Substitutions in a minibinder against a Myxococcus HEAT repeat protein

The target was a HEAT repeat domain-containing protein from Myxococcus, possibly a single domain of it.

Target sequence: MDKGTPTARRTLAVSSLALVDPSGGAATIRDVLEDAKAPAEVRASAADALRRCLGLDAIPTLITRLKDPESQVREAVAVALGRLGGQQARQALEDRLPIEERALVREALQRGLTLVEP

Starting binder sequence: SFEDSEEYLEALREFIDELLEKIKEIIDEAEDFDDDDDEDFVRKIQDIRDEKYEYFDEHGVDYEVGRKLIRKGLKKILGLDVLD

Backbone model:
């Protein structure tokens, strides 16, 4: 069976890389998230790491990844957008929810909408 | 000399290992926090970044070599082999 929290540790480790090496770490994380050939687990971790490192500047990239072919990535992106908040994040989550076919991703989108609303 | 090179490399390895252990501890503390703890995590890691730069400057460590050692260590400890 799967380990308990490897995604959370990977996210924090990727964030640590960007924060310890600011000269190229954040750009590397964005490139990974946008690279369809990168493994889904890594792209999912990159979504939360990008949120932590770029804050609101991550929103445009995260919005484009709500249509990532891997459900694991779409889940992570939805939560990241919800934690960042703002009208653009809210609108993107609302637009994606009715067309999302995977139950776990719909749950993540709804969670993101809850987080976005104070 | 060869002995001086080995002493330099051993000291650097020890510093990197200690730095990585500190990062691991910060990650362990942060693993279950919510958004309100993000600033604390960021600040703690930025302190580690500053400690790294000070050591590298003081001991003449090439920044690219130091960066690769830290990336390698993080990949091993945290399973991030795919971030090349």
């Amino acid at each position: 069976m799967d380990k308990g929290t490897p995604t959370a540790r990977r996210t924090l480790a990727v964030s640590s890389l960007a924060l310890v090496d600011p000269s190229g770490g954040a750009a590397t994380i964005r490139d990974v998230l946008e690279d369809a050939k990168a493994p889904a687990e890594v792209r999912a971790s990159a979504a939360d790491a990008l949120r932590r490192c770029l804050g609101l500047d991550a929103i445009p990239t995260l919005i484009t990844r709500l249509k990532d072919p891997e459900s694991q990535v779409r889940e992570a992106v939805a939560v990241a957008l919800g934690r960042l908040g703002g009208q653009q994040a809210r609108q993107a989550l609302e637009d994606r929810l009715p067309i999302e076919e995977r139950a776990l991703v719909r749950e993540a989108l709804q969670r993101g909408l809850t987080l976005v609303e104070p | 000399s060869f002995e001086d090179s080995e002493e330099y490399l051993e000291a650097l390895r020890e510093f990197i290992d200690e730095l990585l252990e500190k990062i691991k501890e910060i990650i362990d503390e942060a693993e279950d926090f919510d958004d309100d703890d993000d600033e604390d995590f960021v600040r703690k890691i930025q302190d580690i970044r500053d400690e790294k730069y000070e050591y590298f400057d003081e001991h003449g460590v090439d920044y690219e070599v130091g960066r690769k050692l830290i990336r390698k260590g993080l990949k091993k400890i945290l399973g991030l082999d795919v971030l090349d």

All structures and changes in binding were predicted by computer, and none was measured in the lab.

The first mutant combined F41L and K52E in binder helix 2. F41 had rested against target L12, and K52 had hydrogen-bonded to the backbone of target V20. Set against the parent sequence (the best design so far, here the starting one), its predicted binding was far inferior. No reliable complex emerged. Glutamate cannot donate lysine's hydrogen bond and leucine covers less surface than phenylalanine, so either change could have been responsible.

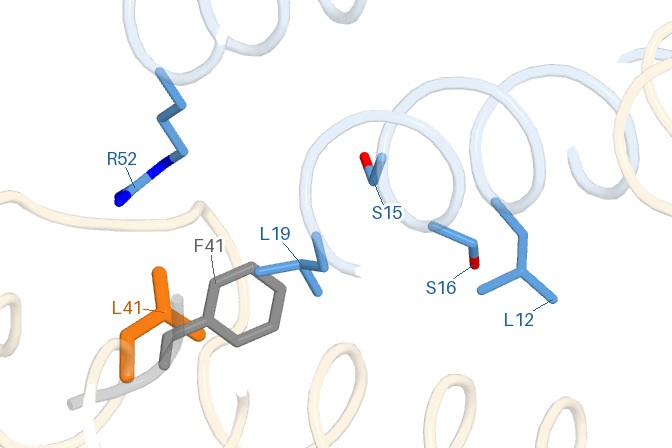
F41L near target L12, S15, S16 and L19, with the old side chain gray, the new one orange and target residues blue. Dashes in these pictures mark polar contacts in a single prediction; the text goes by what most predictions agree on, which may be fewer bonds.

Next came I45M in helix 2 and L74F in helix 3. I45 had touched target S16 and L19, and L74 had touched target L17. The mutant was predicted to grip the target more tightly and became the parent sequence. M45 additionally reached target V20, F74 added target S16, and binder K52 gained a salt bridge to target D21, although binder D38 lost its own to target R52. The longer and broader side chains probably covered this largely nonpolar target helix better, but their contributions could not be separated.

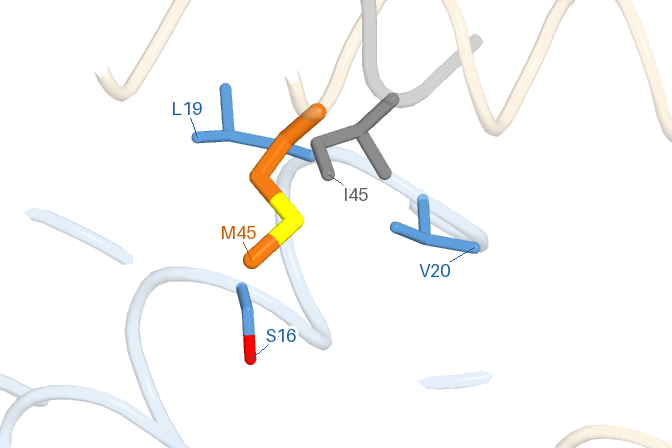
I45M with target S16, L19 and V20.

F15V in helix 1 was paired with K52R in helix 2. F15 had made no lasting target contact, while K52 had bonded to the target's V20 backbone and D21 side chain. This mutant bound more strongly in the prediction, and both substitutions were carried forward. V15 stayed off the interface, whereas R52 kept both polar links and also lay against target D21. Arginine's broad guanidinium group may suit bridging a backbone carbonyl and a carboxylate, though an indirect effect of F15V remained possible.

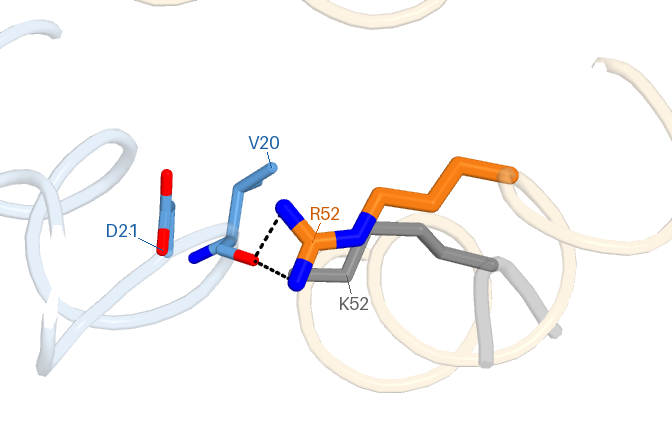
K52R with target V20 and D21.

L78F changed helix 3, and L80I the loop after it. L78 had contacted target R10, A13 and V14, and L80 had contacted target V32. The modelled interaction suffered greatly. F78 now met target R9 and A13, I80 moved to target A13 and V14, and binder K24 came close to the like-charged target R9. The rearrangement suggested that the new shapes fitted this patch poorly.

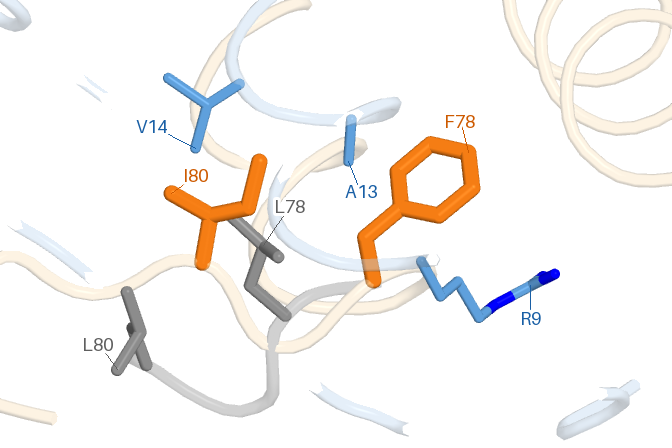
L78F and L80I with target R9, A13 and V14, the earlier binder overlaid on the new pose.

Another mutant joined R49N in helix 2 to L78F in helix 3. R49 had leaned on target V20, and L78 on target R10, A13 and V14. Its computed binding fell far below that of the parent sequence, and the binder found no dependable placement. Asparagine lacks arginine's long aliphatic stem and a rigid ring might crowd position 78, so both were plausible causes.

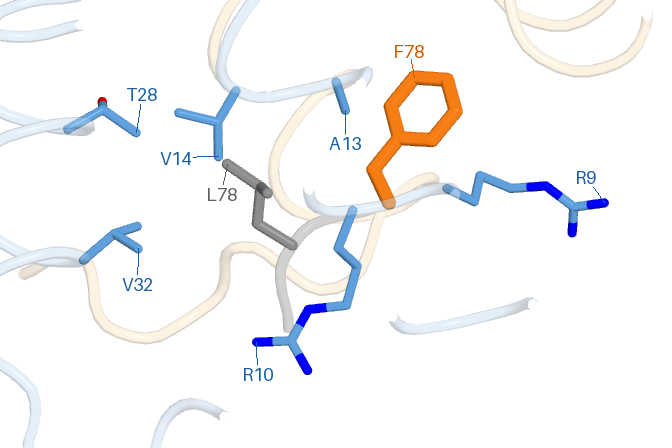
L78F near target R9, R10, A13 and V14.

R67A was made alone in helix 3, where R67 had formed a salt bridge with target D21 and a hydrogen bond with target S23. The predicted grip loosened. A67 only grazed target D21 and G24, and binder R71 also lost its salt bridge to D21. Alanine offers neither charge nor a side-chain hydrogen bond donor, both of which this acidic, polar patch appeared to favor.

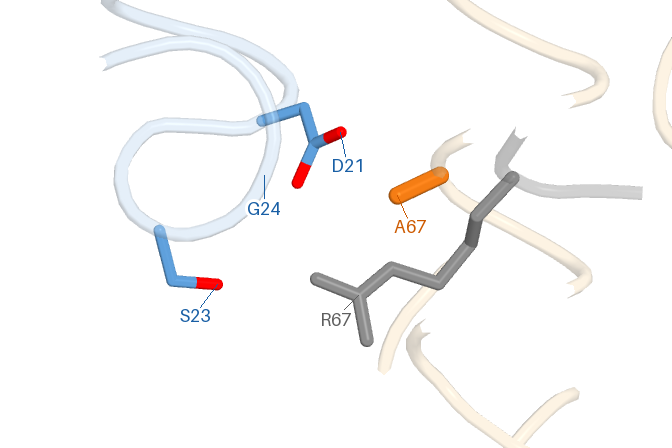
R67A with target D21, S23 and G24.

I27M altered a helix 1 residue that had sat against target L12 and A13. The mutant was predicted to bind more strongly and replaced the parent sequence. M27 retained those neighbors and extended to target R9 and S16, while binder I23 picked up target V20. As the sole change, methionine accounted for the gain, probably because its flexible, unbranched chain could stretch along the target helix.

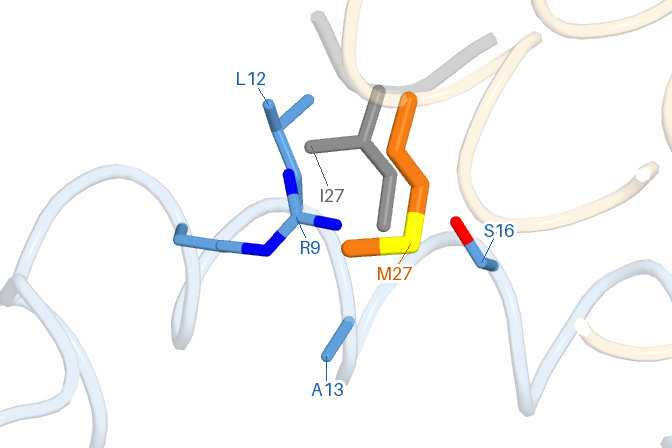
I27M with target R9, L12, A13 and S16.

R49V in helix 2 was then combined with L78Y in helix 3. R49 had contacted target V20 and P22, and L78 target R10 and A13. The predicted interaction suffered severely, with no trustworthy bound arrangement. Valine may have been too short at 49, or tyrosine too bulky beside the target helix.

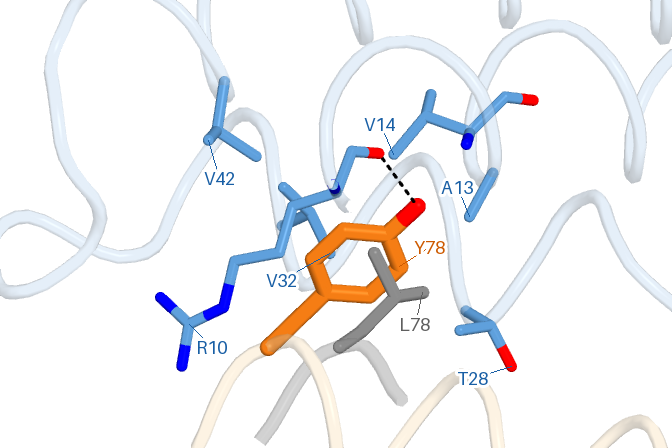
L78Y near target R10, A13 and V14.

R49N was tried with L83P. In helix 2, R49 had lain across target V20 and P22, while L83 in the terminal loop had no steady partner. Compared with the parent sequence, modelled binding was far inferior. N49 scarcely reached V20, P83 stayed clear of the target, and the binder shifted, pulling M27 off target R9 and L12. Loss of arginine's reach was the likelier cause, although proline could have altered the tail.

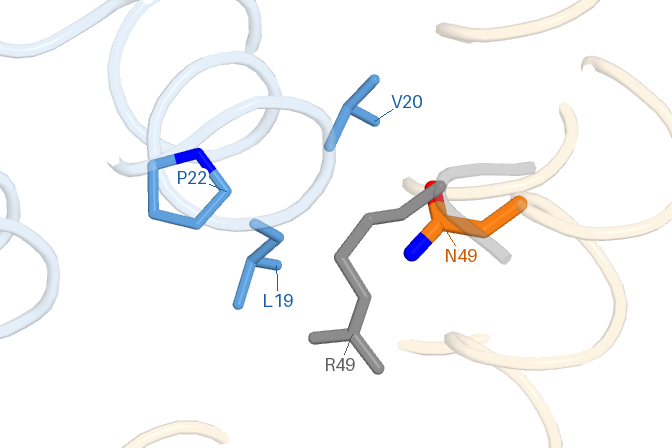
R49N with target L19, V20 and P22.

D36G changed the loop between binder helices 1 and 2, where D36 had no persistent target contact. The mutant was expected to grip about as tightly as the parent sequence, which was retained. G36 made no lasting contact either, so the lost charge and added flexibility apparently mattered little here.

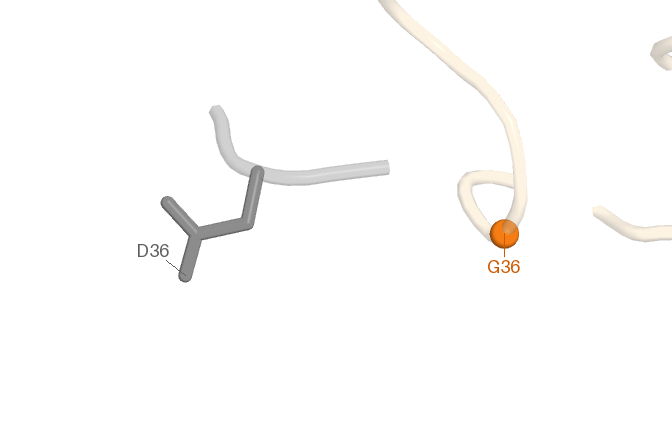
D36G, the earlier binder overlaid on the new pose, with no target residue near enough to draw.

R49N and L78F were tested together again, now with M27 present. R49 in helix 2 had touched target V20 and P22, and L78 in helix 3 target R10 and A13. The mutant bound far less strongly in the prediction and had no well-defined position on the target. The extra contacts from M27 evidently did not compensate for this pair.

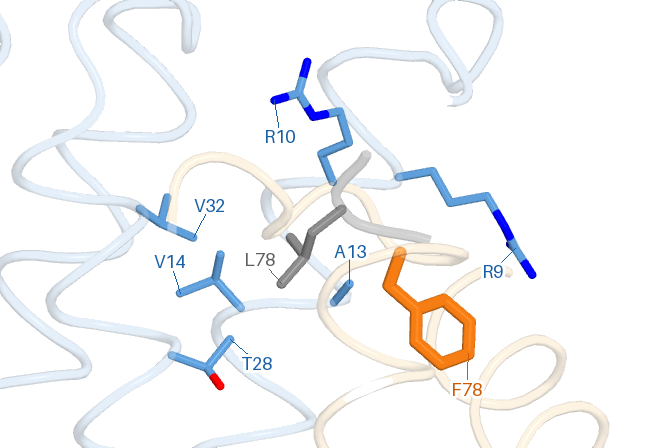
L78F near target R9, R10, A13 and V14, the mutant overlaid on the earlier design's pose.

V42I and R49N both fell in helix 2, where V42 had met target L19 and R49 had met target V20 and P22. The computed interaction suffered heavily, and no credible complex was obtained. Isoleucine adds only one carbon to valine, which made the recurring R49N the stronger suspect, though V42I was never tested alone.

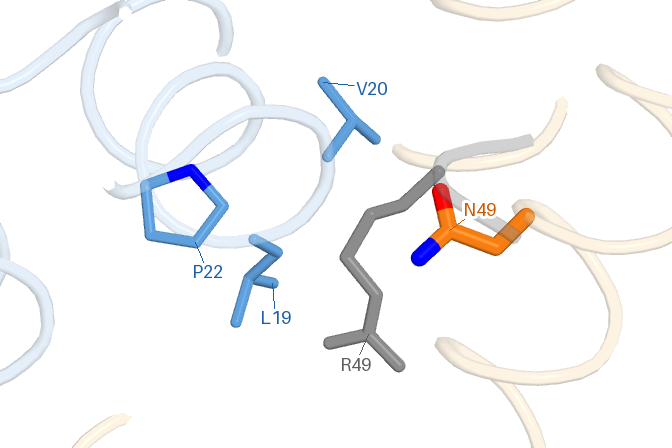
R49N near target L19, V20 and P22.

The next mutant carried R49N and D84N. R49 had extended from helix 2 to target V20 and P22, whereas D84, the binder's last residue, had no stable contact. Predicted binding was far inferior to that of the parent sequence, and the placement was again uncertain. With so mild a companion change away from the interface, this was the clearest indication that asparagine served poorly at 49.

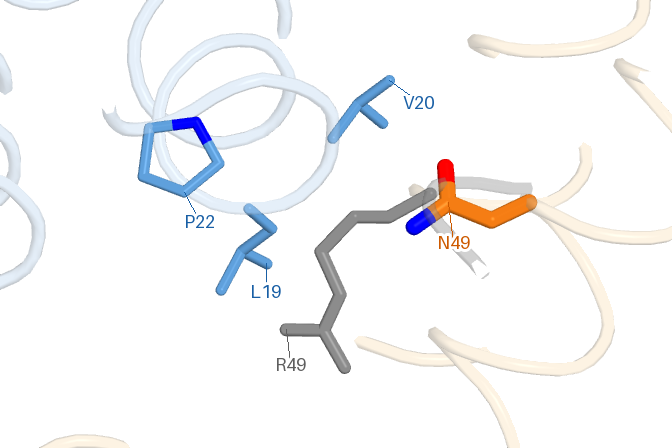
R49N beside target L19, V20 and P22.

R52K in helix 2 accompanied L78F in helix 3. R52 had engaged the target's V20 backbone and D21, and L78 had touched target R10 and A13. The modelled grip became much looser. K52 kept the hydrogen bond and salt bridge but no longer nestled against D21. F78 retained only target A13, which binder I77 lost. Since earlier parent sequences had tolerated lysine, the ring at 78 seemed the larger problem, though both may have contributed.

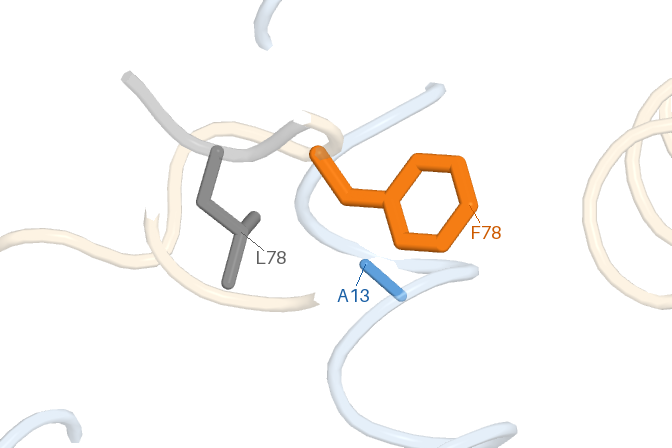
L78F with target A13, the earlier binder overlaid on the new pose.

I48L in helix 2 was combined with L78M in helix 3. I48 had contacted target V20, and L78 target R10 and A13. The mutant was computed to bind less strongly. L48 lost touch with the target, binder I23 also left V20, and M78 traded target R10 for V14 and L17. Side-chain shape appeared to matter as well as hydrophobicity, but the loss could not be assigned to one position.

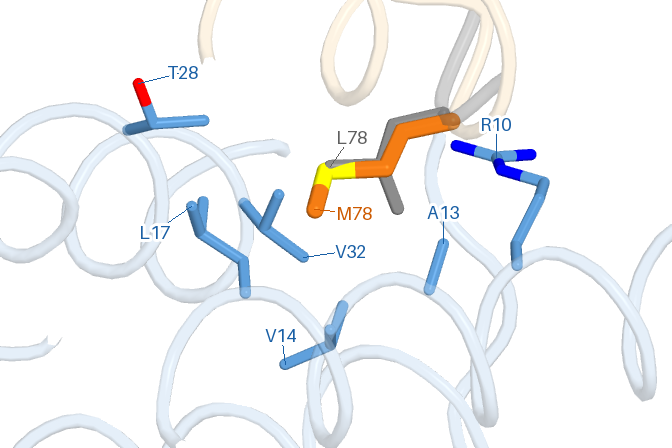
L78M with target R10, A13, V14 and L17.

R71E and I77L both lay in helix 3. R71 had formed a salt bridge with target D21 and a hydrogen bond to the backbone of target G24, and I77 had touched target A13. The predicted interaction suffered. E71 hydrogen-bonded to target T28 but placed a negative charge near D21, while L77 only brushed target T5, R10 and A13. Charge repulsion was a likely reason, perhaps compounded by looser packing at 77.

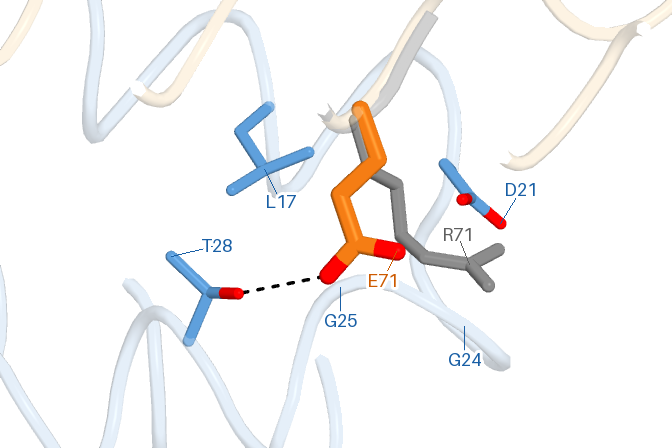
R71E with target D21, G24 and T28.

I23V in helix 1 was paired with R49P in helix 2. Both original residues had touched target V20, and R49 also target P22. Against the parent sequence, computed binding was far inferior, with no convincing docked structure. Both substitutions shortened side chains around V20, and proline may also have distorted helix 2.

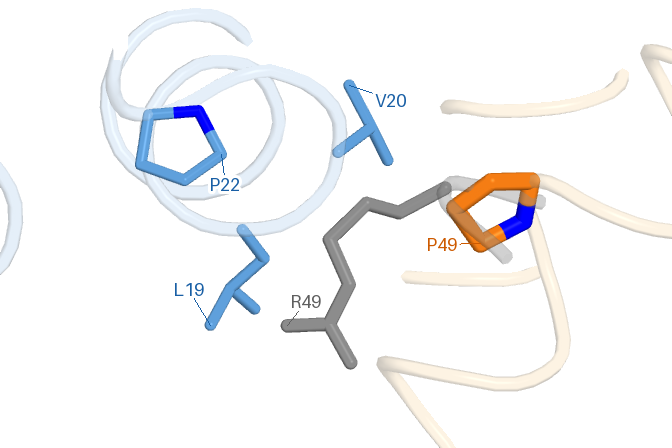
R49P near target L19, V20 and P22.

L83S changed a terminal loop residue that had no steady contact in the parent sequence. The predicted grip stayed about the same, and the substitution was not kept. S83 also remained off the interface, suggesting that this position did not need a hydrophobic side chain.

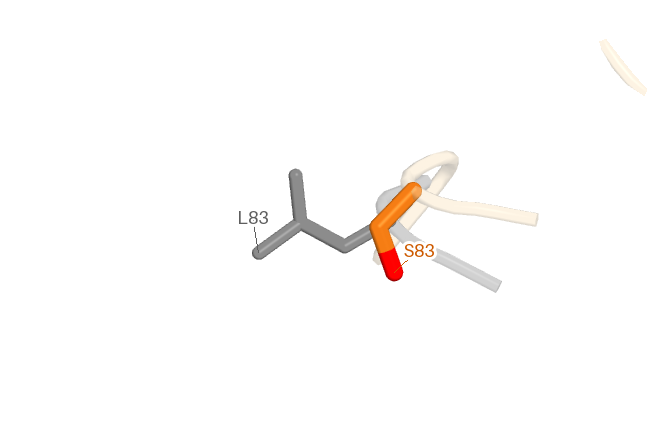
L83S, with no target residue near enough to draw.

The best design overall was the I27M mutant, which carried F15V, I27M, I45M, K52R and L74F. Its complex was modelled with confidence, and its predicted binding was far better than that of the starting design.

Final binder sequence: SFEDSEEYLEALREVIDELLEKIKEIMDEAEDFDDDDDEDFVRKMQDIRDERYEYFDEHGVDYEVGRKLIRKGFKKILGLDVLD

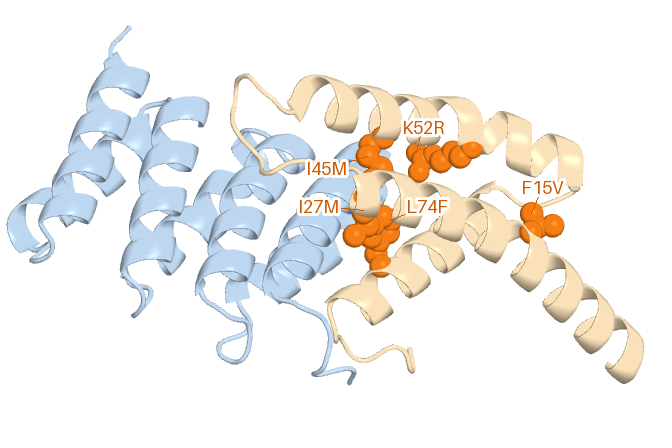
The final complex, with the target pale blue, the binder pale orange and side chains that differ from the start as orange spheres.

The predictions favored broad nonpolar coverage of the target helix running from R9 to V20. Methionine at binder position 27 helped by itself, and M45 with F74 helped as a pair. Binder F41, V42, I23, I48 and I77 completed this surface. Leucine was the safest choice at 78, since every mutant with phenylalanine, tyrosine or methionine there fared worse, although each carried another substitution.

Around target D21, the predictions favored positive charge and hydrogen bond donors, supplied by binder R52, R67 and R71. Alanine at 67 weakened predicted binding, as did the mutants containing glutamate at 52 or 71. Binder R49 appeared to provide a long side chain over target V20 and P22, and every mutant with asparagine, valine or proline there did far worse, again always alongside another change. The models thus favored keeping these arginines and avoiding acids near target D21 and aromatic rings at binder 78, while binder loop positions 36 and 83 tolerated glycine and serine, respectively.